Scientist: The target is an MmcQ/YjbR family DNA-binding protein, and the binder is an antibody Fv.

Target sequence: MQLAELVELVVDHTDGYECFPFNKPTRHEKIIWHVVKHQSNDKIIAMVFEKDDELLIDLKLTIEHGQQMRLIRGVEPGFHMNKEHWNTVYVNATDLTVNELINMIKESAELTI

Starting design: VH: QVQLQESGPGLVKPSETLSLTCTVSGFSILYAKLHWVRQAPGKGLEWLGVIAVYEPPIYNTPFTSRLTISVDTSKNQFSLKLSSVTAADTAVYYCARARFRAFSHWGQGTLVTVSS VL: EIVLTQSPDFQSVTPKEKVTITCRASQSIYRNLHWYQQKPDQSPKLLIKHASELASGIPSRFSGSGSGTDFTLTINSLEAEDAATYYCQQSSKSPWTFGQGTKLEIK

Predicted complex (target, then binder):
Amino acid sequence: MQLAELVELVVDHTDGYECFPFNKPTRHEKIIWHVVKHQSNDKIIAMVFEKDDELLIDLKLTIEHGQQMRLIRGVEPGFHMNKEHWNTVYVNATDLTVNELINMIKESAELTI
Amino acid sequence: QVQLQESGPGLVKPSETLSLTCTVSGFSILYAKLHWVRQAPGKGLEWLGVIAVYEPPIYNTPFTSRLTISVDTSKNQFSLKLSSVTAADTAVYYCARARFRAFSHWGQGTLVTVSS
Amino acid sequence: EIVLTQSPDFQSVTPKEKVTITCRASQSIYRNLHWYQQKPDQSPKLLIKHASELASGIPSRFSGSGSGTDFTLTINSLEAEDAATYYCQQSSKSPWTFGQGTKLEIK
């Protein structure tokens, strides 16, 4: 899966829109953060980024569901987000199915309303 | 390049099933949302429904009993079947791809006439 | 179902004039409103997405504005090639719906 396809997947399964609040021209941030926020309240649904040649997405789950999903290869505690609720998925290295990934995206959108 | 192309019979008899196929290229069908839209001659655009590979289709309310949308990932195709057609189903039928919830790409459209 | 009402249904205009077409939603759709141009015997073409974002390859004389329930498509300095039917479309809630269309003629 390519980065653009992943961002589109998030936007198309939520009420989200893509923005770049952490990559303004005056910043020295090396990671390009593709942030998807709710149109209705501007809260973050997901962050899509590349690091060390890996395609990554940060998603919010309930603490209990996040702990269950972290048993799957390629699902880890959130990078650059609250690690109790946020989870990082290595999209091209994970044992998650595409359907499981879509369900996690939808849950993140529900939890961030 | 993103392309969508409708194909199927241009003439269908009343009470029969209208059947169309949209062949797609230039993007991954696995992650796309694919729509059917129709336009009766001289009339406006009417949304019929949407399918994604990993989700059940969603149909516009008047069509829920007659409309089936399906996808065949091995052929890069998605299909429309509309049963029990009448003259009111005469229209140009479009397949379209939505990106970021806007119809960025459309097929050329195919006219289907329902006539005895 | 969200109803989109366009105004006017039809407008005859002179080249170089400014044209304004409105679209009103029956409930808030935030910025999930898109504009399409359709010429005779052609597929619709995306002009404006998300109320105000110009689609790729669309001339800058086209612009969009609005949010919530009231939206406007503006064509600055109309050209002969802009004769077409224009539709608004919402993607906030299923079923997705279109406005009834605005037919624009030159002259």

With each chain numbered sequentially, how does the antibody sit?

Colleague: Every structure and outcome here is a computed prediction, not a laboratory measurement. Heavy-chain CDR3 lies against a target helix: its Arg97 and Arg99 form salt bridges with target Glu8, its Phe100 covers target Val7, Glu8 and Val11, and its Arg101 hydrogen-bonds to the target backbone. Heavy-chain Tyr31 and Tyr54 meet hydrophobic residues around target Val98, heavy-chain Lys33 and Glu55 reach target His13, and the light chain touches target Gln39 and Ser40.

Scientist: Does the first candidate, heavy-chain Lys33 to Ala with Ile58 to Thr, bind more poorly than the parent, our best design so far?

Colleague: Yes, predicted binding is weaker, so the parent stays. Heavy-chain Lys33 lies against target Asp12 and His13 and hydrogen-bonds to the Asp12 backbone, which alanine's side chain cannot do. Heavy-chain Ile58 has no consistent contact. I suspect the lysine, but the edits come together and the candidate has no reliable pose.

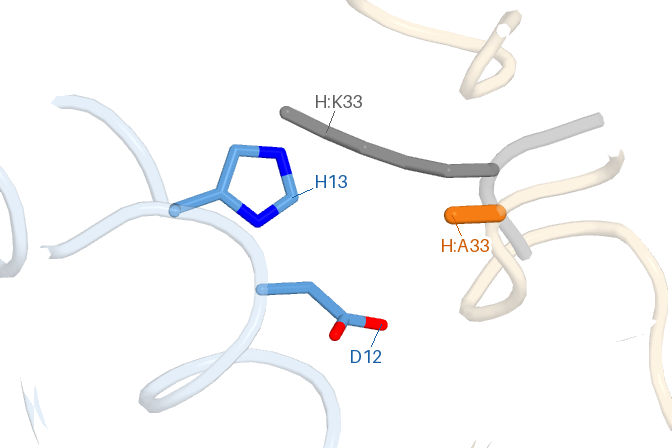
Heavy-chain Lys33 to Ala by target Asp12 and His13, with the old side chain gray, the new orange and target residues blue. Throughout, dashed lines are the polar contacts of just the one model drawn; only those that persist from model to model count as bonds in the text.

Scientist: Which direction does affinity move with light-chain Arg31 to Ile?

Colleague: Upward, in the prediction, making this the parent. The arginine only grazes target Gln39 and the isoleucine has no consistent contact, so the contacts don't explain the gain.

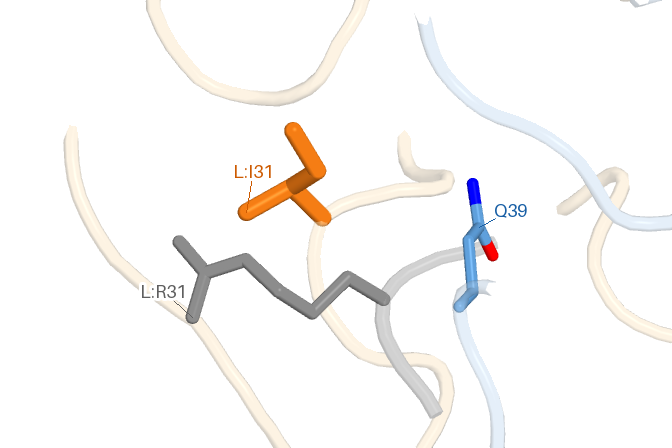
Light-chain Arg31 to Ile near target Gln39.

Scientist: Say what heavy-chain Tyr54 to Asn, Arg97 to His and Arg101 to Lys do to the interaction.

Colleague: They greatly loosen the predicted interaction and are dropped. In the parent, these side chains respectively meet target Val98 and Asn99, pair with target Glu8, and hydrogen-bond to the backbone of target Val11, Thr14 and Gly16. The candidate's placement is uncertain. Asparagine offers less surface and histidine is mostly uncharged, but no edit can be singled out.

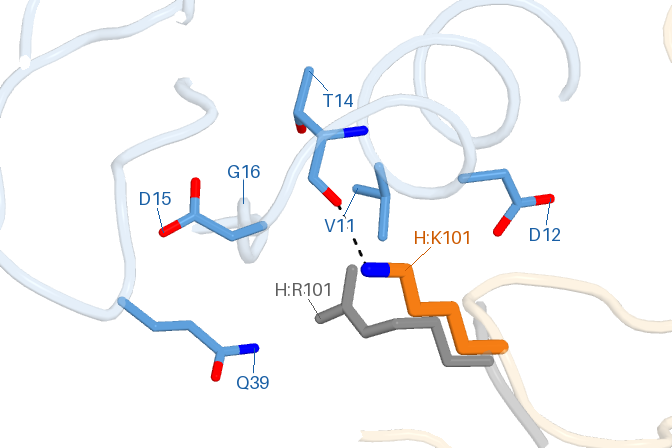
Heavy-chain Arg101 to Lys near target Val11, Asp12, Thr14 and Gly16.

Scientist: Is binding poorer with heavy-chain Tyr31 to Val, Arg99 to His and Arg101 to Val?

Colleague: Yes, predicted binding is far poorer, and the parent stands. No dependable pose emerges. The edits remove a ring lying on target Met1, Leu9 and Val98, a charge paired with target Glu8, and a hydrogen-bond donor to the target backbone. Any of those losses could matter.

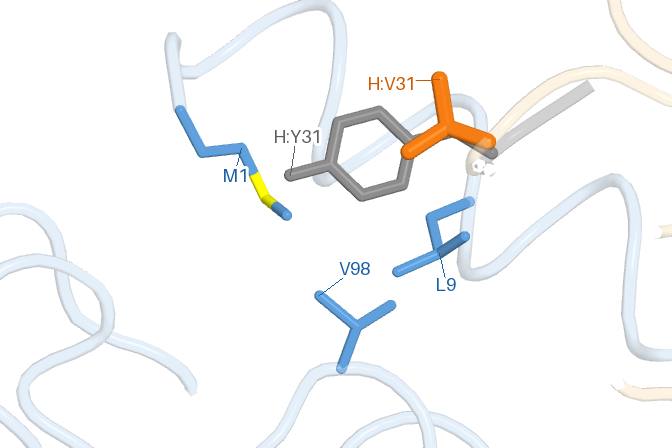
Heavy-chain Tyr31 to Val, laid onto the parent's pose, with target Met1, Leu9 and Val98.

Scientist: Where does affinity go with heavy-chain Phe100 to Leu?

Colleague: Predicted affinity falls steeply, so phenylalanine stays. It covers target Val7, Glu8 and Val11 while its backbone hydrogen-bonds to target Asp12, whereas the leucine candidate cannot be placed reliably. Leucine is also hydrophobic, so this helix face probably needs the ring's broad, flat shape.

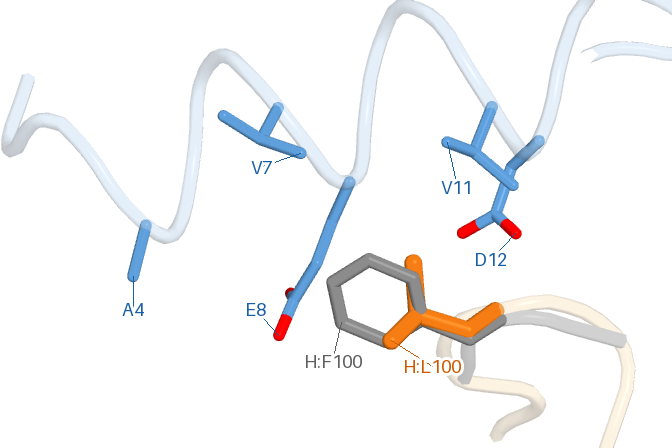
Heavy-chain Phe100 to Leu near target Val7, Glu8 and Val11.

Scientist: What do heavy-chain Lys33 to Phe and Ala98 to Leu do?

Colleague: They loosen the modelled interaction, so the parent remains. Phenylalanine still rests against target Asp12 and His13 but loses lysine's hydrogen bond, a possible cost. Leucine, like alanine, only brushes target Glu8 and Asp12.

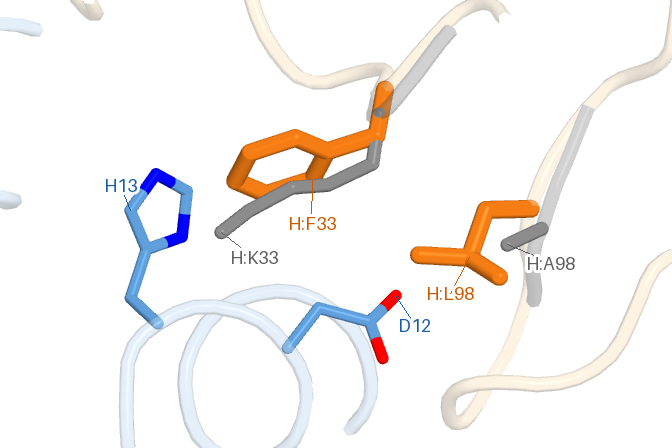
Heavy-chain Lys33 to Phe and Ala98 to Leu near target Asp12 and His13.

Scientist: Does heavy-chain Ala98 to Leu with Arg101 to Lys bind more poorly than the parent?

Colleague: No, it is predicted to bind more strongly, and both edits carry forward. Leucine now sits against target Asp12, which alanine hardly reaches. Lysine loses arginine's bond to target Gly16, but keeps those to the target Val11 and Thr14 backbone and adds packing against Val11. A closer fit may explain the gain, though neither edit is isolated.

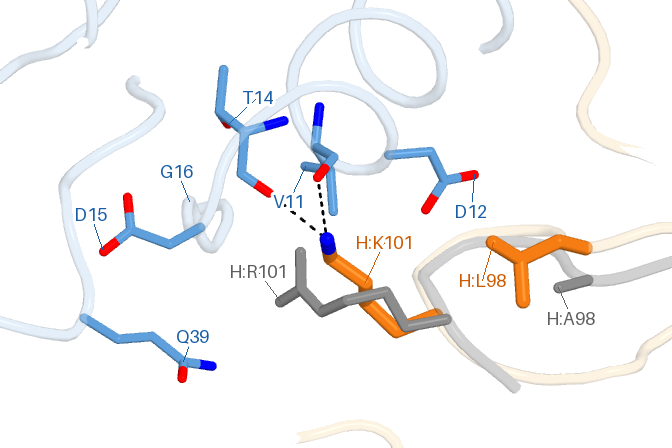
Heavy-chain Arg101 to Lys and Ala98 to Leu near target Val11, Asp12 and Thr14.

Scientist: Which way does affinity move with heavy-chain Leu30 to Phe and Lys101 to Tyr, plus light-chain Tyr30 to Phe?

Colleague: Sharply downward, as computed, so none is kept. In the parent, heavy-chain Leu30 touches target Val98 and light-chain Tyr30 touches target Gln39. Heavy-chain Lys101 bonds to backbone at the target helix's end, where exposed carbonyls suit a positive charge. A bulky, neutral tyrosine may fit poorly there, but the candidate's pose is too uncertain to tell.

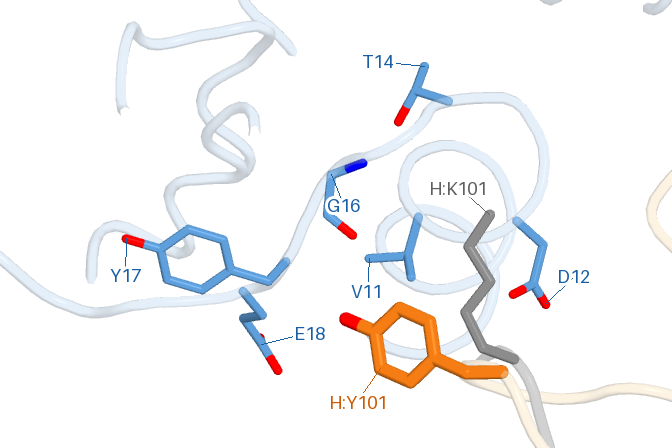
Heavy-chain Lys101 to Tyr, laid onto the parent's pose, with target Val11, Asp12 and Thr14.

Scientist: Tell me what heavy-chain Tyr31 to Trp and Glu55 to Tyr do.

Colleague: They loosen the predicted interaction considerably and are discarded. Tryptophan might crowd target Met1, Leu9 and Val98, where the tyrosine rests, and replacing glutamate removes the salt bridge to target Lys106. Without a trustworthy pose, both explanations are tentative.

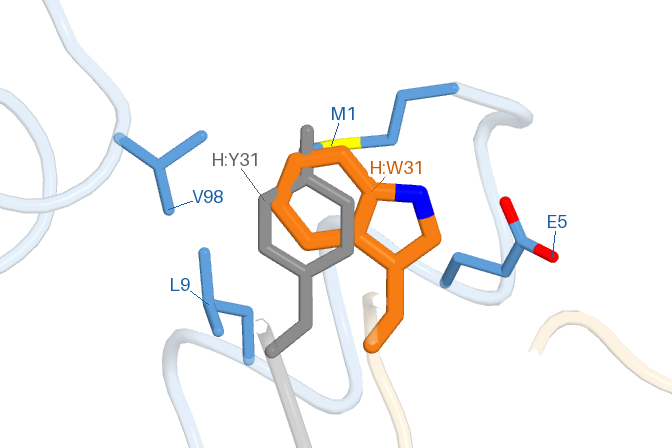
Heavy-chain Tyr31 to Trp near target Met1, Leu9 and Val98.

Scientist: Is binding weaker with heavy-chain Lys33 to Ala alone?

Colleague: Yes, far weaker in the prediction, so the parent holds. Lysine bonds to the target Asp12 backbone and leans on target His13; with alanine, the antibody finds no clear placement. A methyl group is probably too short to reach either.

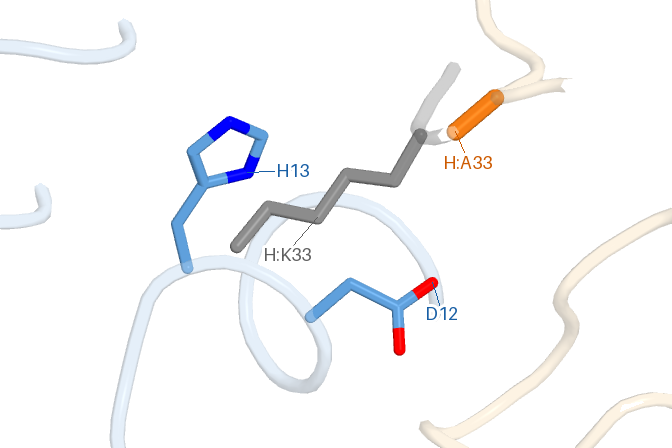
Heavy-chain Lys33 to Ala near target Asp12 and His13.

Scientist: How does affinity shift with heavy-chain Leu30 to Val, Tyr31 to Val and Phe100 to Arg?

Colleague: Computed affinity goes down, and the parent stays. Heavy-chain Val30 still touches target Val98, but heavy-chain Val31 keeps only target Leu9. The arginine gains a salt bridge to target Glu18 while losing target Val11. The new charge pair apparently cannot repay the lost hydrophobic contact.

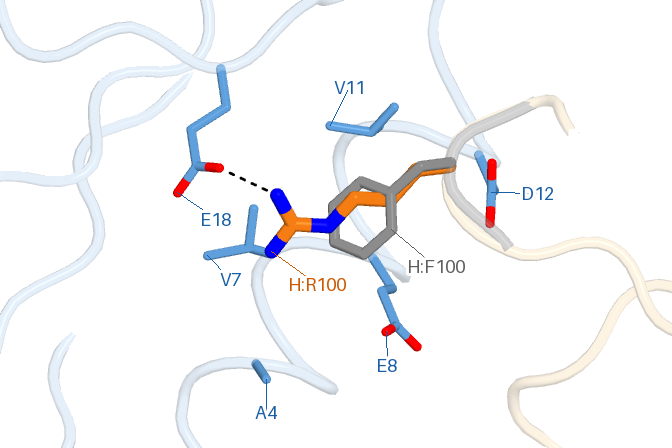
Heavy-chain Phe100 to Arg near target Val7, Glu8, Val11 and Glu18.

Scientist: Say what heavy-chain Lys101 to Arg with light-chain Asn32 to Gln does.

Colleague: It greatly loosens the modelled interaction, and neither edit is kept. The asparagine hydrogen-bonds to target Gln39, and the longer glutamine may spoil that geometry. Arginine bonds to the target backbone in earlier parents, but might fit less well alongside heavy-chain Leu98. There is no reliable pose to decide between these ideas.

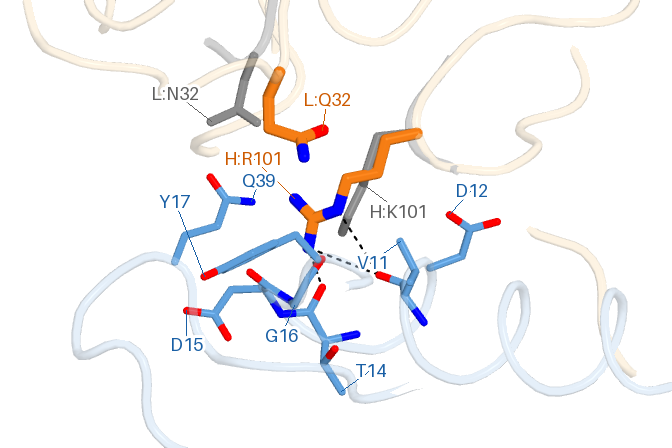
Heavy-chain Lys101 to Arg and light-chain Asn32 to Gln near target Val11, Thr14 and Gln39.

Scientist: Does heavy-chain Phe100 to Ser weaken binding?

Colleague: Yes, predicted binding is much weaker, so phenylalanine remains. The candidate has no settled pose, and small, polar serine presumably leaves target Val7 and Val11 uncovered.

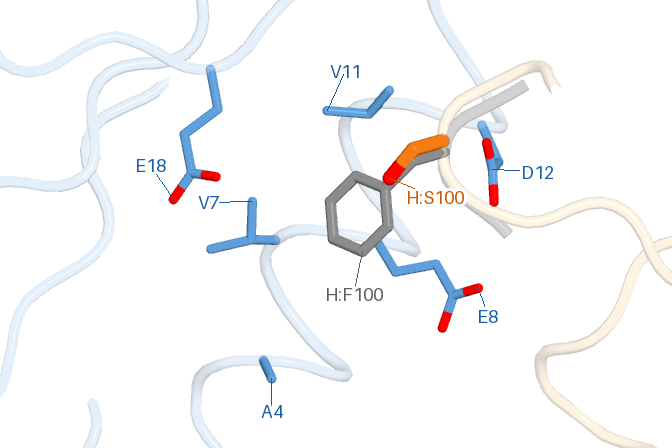
Heavy-chain Phe100 to Ser near target Val7, Glu8 and Val11.

Scientist: Which direction does affinity take with heavy-chain Tyr54 to Gly, Glu55 to Asn and Arg97 to His?

Colleague: Far downward, by prediction, leaving the parent unchanged. The edits remove the ring against target Val98, Asn99 and Ile102, and the charges paired with target Lys106 and Glu8. Each loss plausibly contributes, though the new contacts are uncertain.

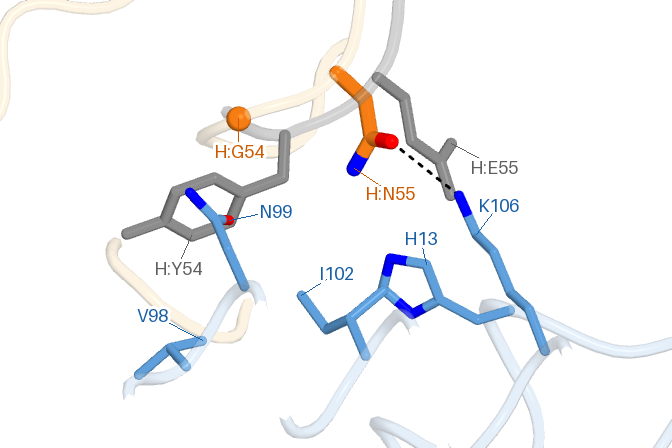
Heavy-chain Glu55 to Asn and Tyr54 to Gly near target Val98, Ile102 and Lys106.

Scientist: What do heavy-chain Tyr31 to Leu and Lys33 to Phe, plus light-chain Ala51 to Ile, do to the interaction?

Colleague: They greatly tighten the predicted interaction, and all are kept. Leucine retains target Met1 and Leu9 but gives up Val98. Phenylalanine lies against target Asp12 and His13 without lysine's hydrogen bond. Light-chain position 51 has no consistent contact before or after.

Elsewhere, heavy-chain Glu55 shifts its packing from target Lys106 to His13, heavy-chain Lys101 gains packing against target Asp12 but loses its bond to Val11, and light-chain Tyr30 reaches target Ser40. The interface may settle more snugly overall. Since heavy-chain Phe33 also appears in an earlier losing candidate, the credit belongs to the combination.

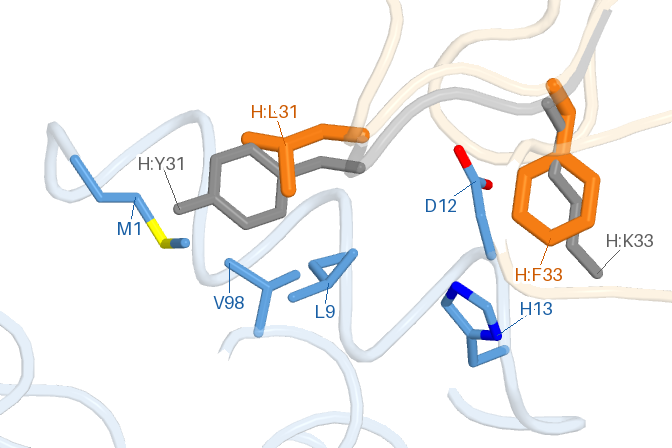
Heavy-chain Tyr31 to Leu and Lys33 to Phe near target Met1, Leu9, Asp12 and His13.

Scientist: Which design is best overall?

Colleague: That one, predicted to bind far better than the start. It carries heavy-chain Leu31, Phe33, Leu98 and Lys101, and light-chain Ile31 and Ile51.

Final design: VH: QVQLQESGPGLVKPSETLSLTCTVSGFSILLAFLHWVRQAPGKGLEWLGVIAVYEPPIYNTPFTSRLTISVDTSKNQFSLKLSSVTAADTAVYYCARLRFKAFSHWGQGTLVTVSS VL: EIVLTQSPDFQSVTPKEKVTITCRASQSIYINLHWYQQKPDQSPKLLIKHISELASGIPSRFSGSGSGTDFTLTINSLEAEDAATYYCQQSSKSPWTFGQGTKLEIK

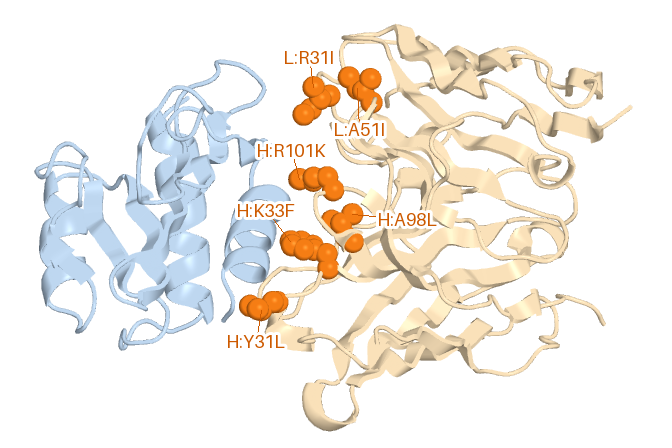
The final complex, with the target pale blue, the binder pale orange and side chains that differ from the start as orange spheres.

Scientist: What does this target want from a binder?

Colleague: The predictions favor covering the target helix from Val7 to His13. On the heavy chain, that means phenylalanine at 100, arginines at 97 and 99 facing target Glu8, and a positive hydrogen-bond donor at 101, best as lysine alongside Leu98. Heavy-chain position 33 needs reach, and phenylalanine there does well combined with heavy-chain Leu31 and light-chain Ile51.

Around the edges, the favored designs keep heavy-chain Tyr54 on target Val98, heavy-chain Glu55 paired with target Lys106, and light-chain Asn32 bonded to target Gln39. Light-chain Ile31 ends up against target Tyr17 and Gln39.

The predictions most clearly disfavor replacing heavy-chain Phe100 or shrinking heavy-chain position 33 to alanine. Removing the salt bridges or the charge at heavy-chain 101 also looks costly, though that evidence comes only from combined edits.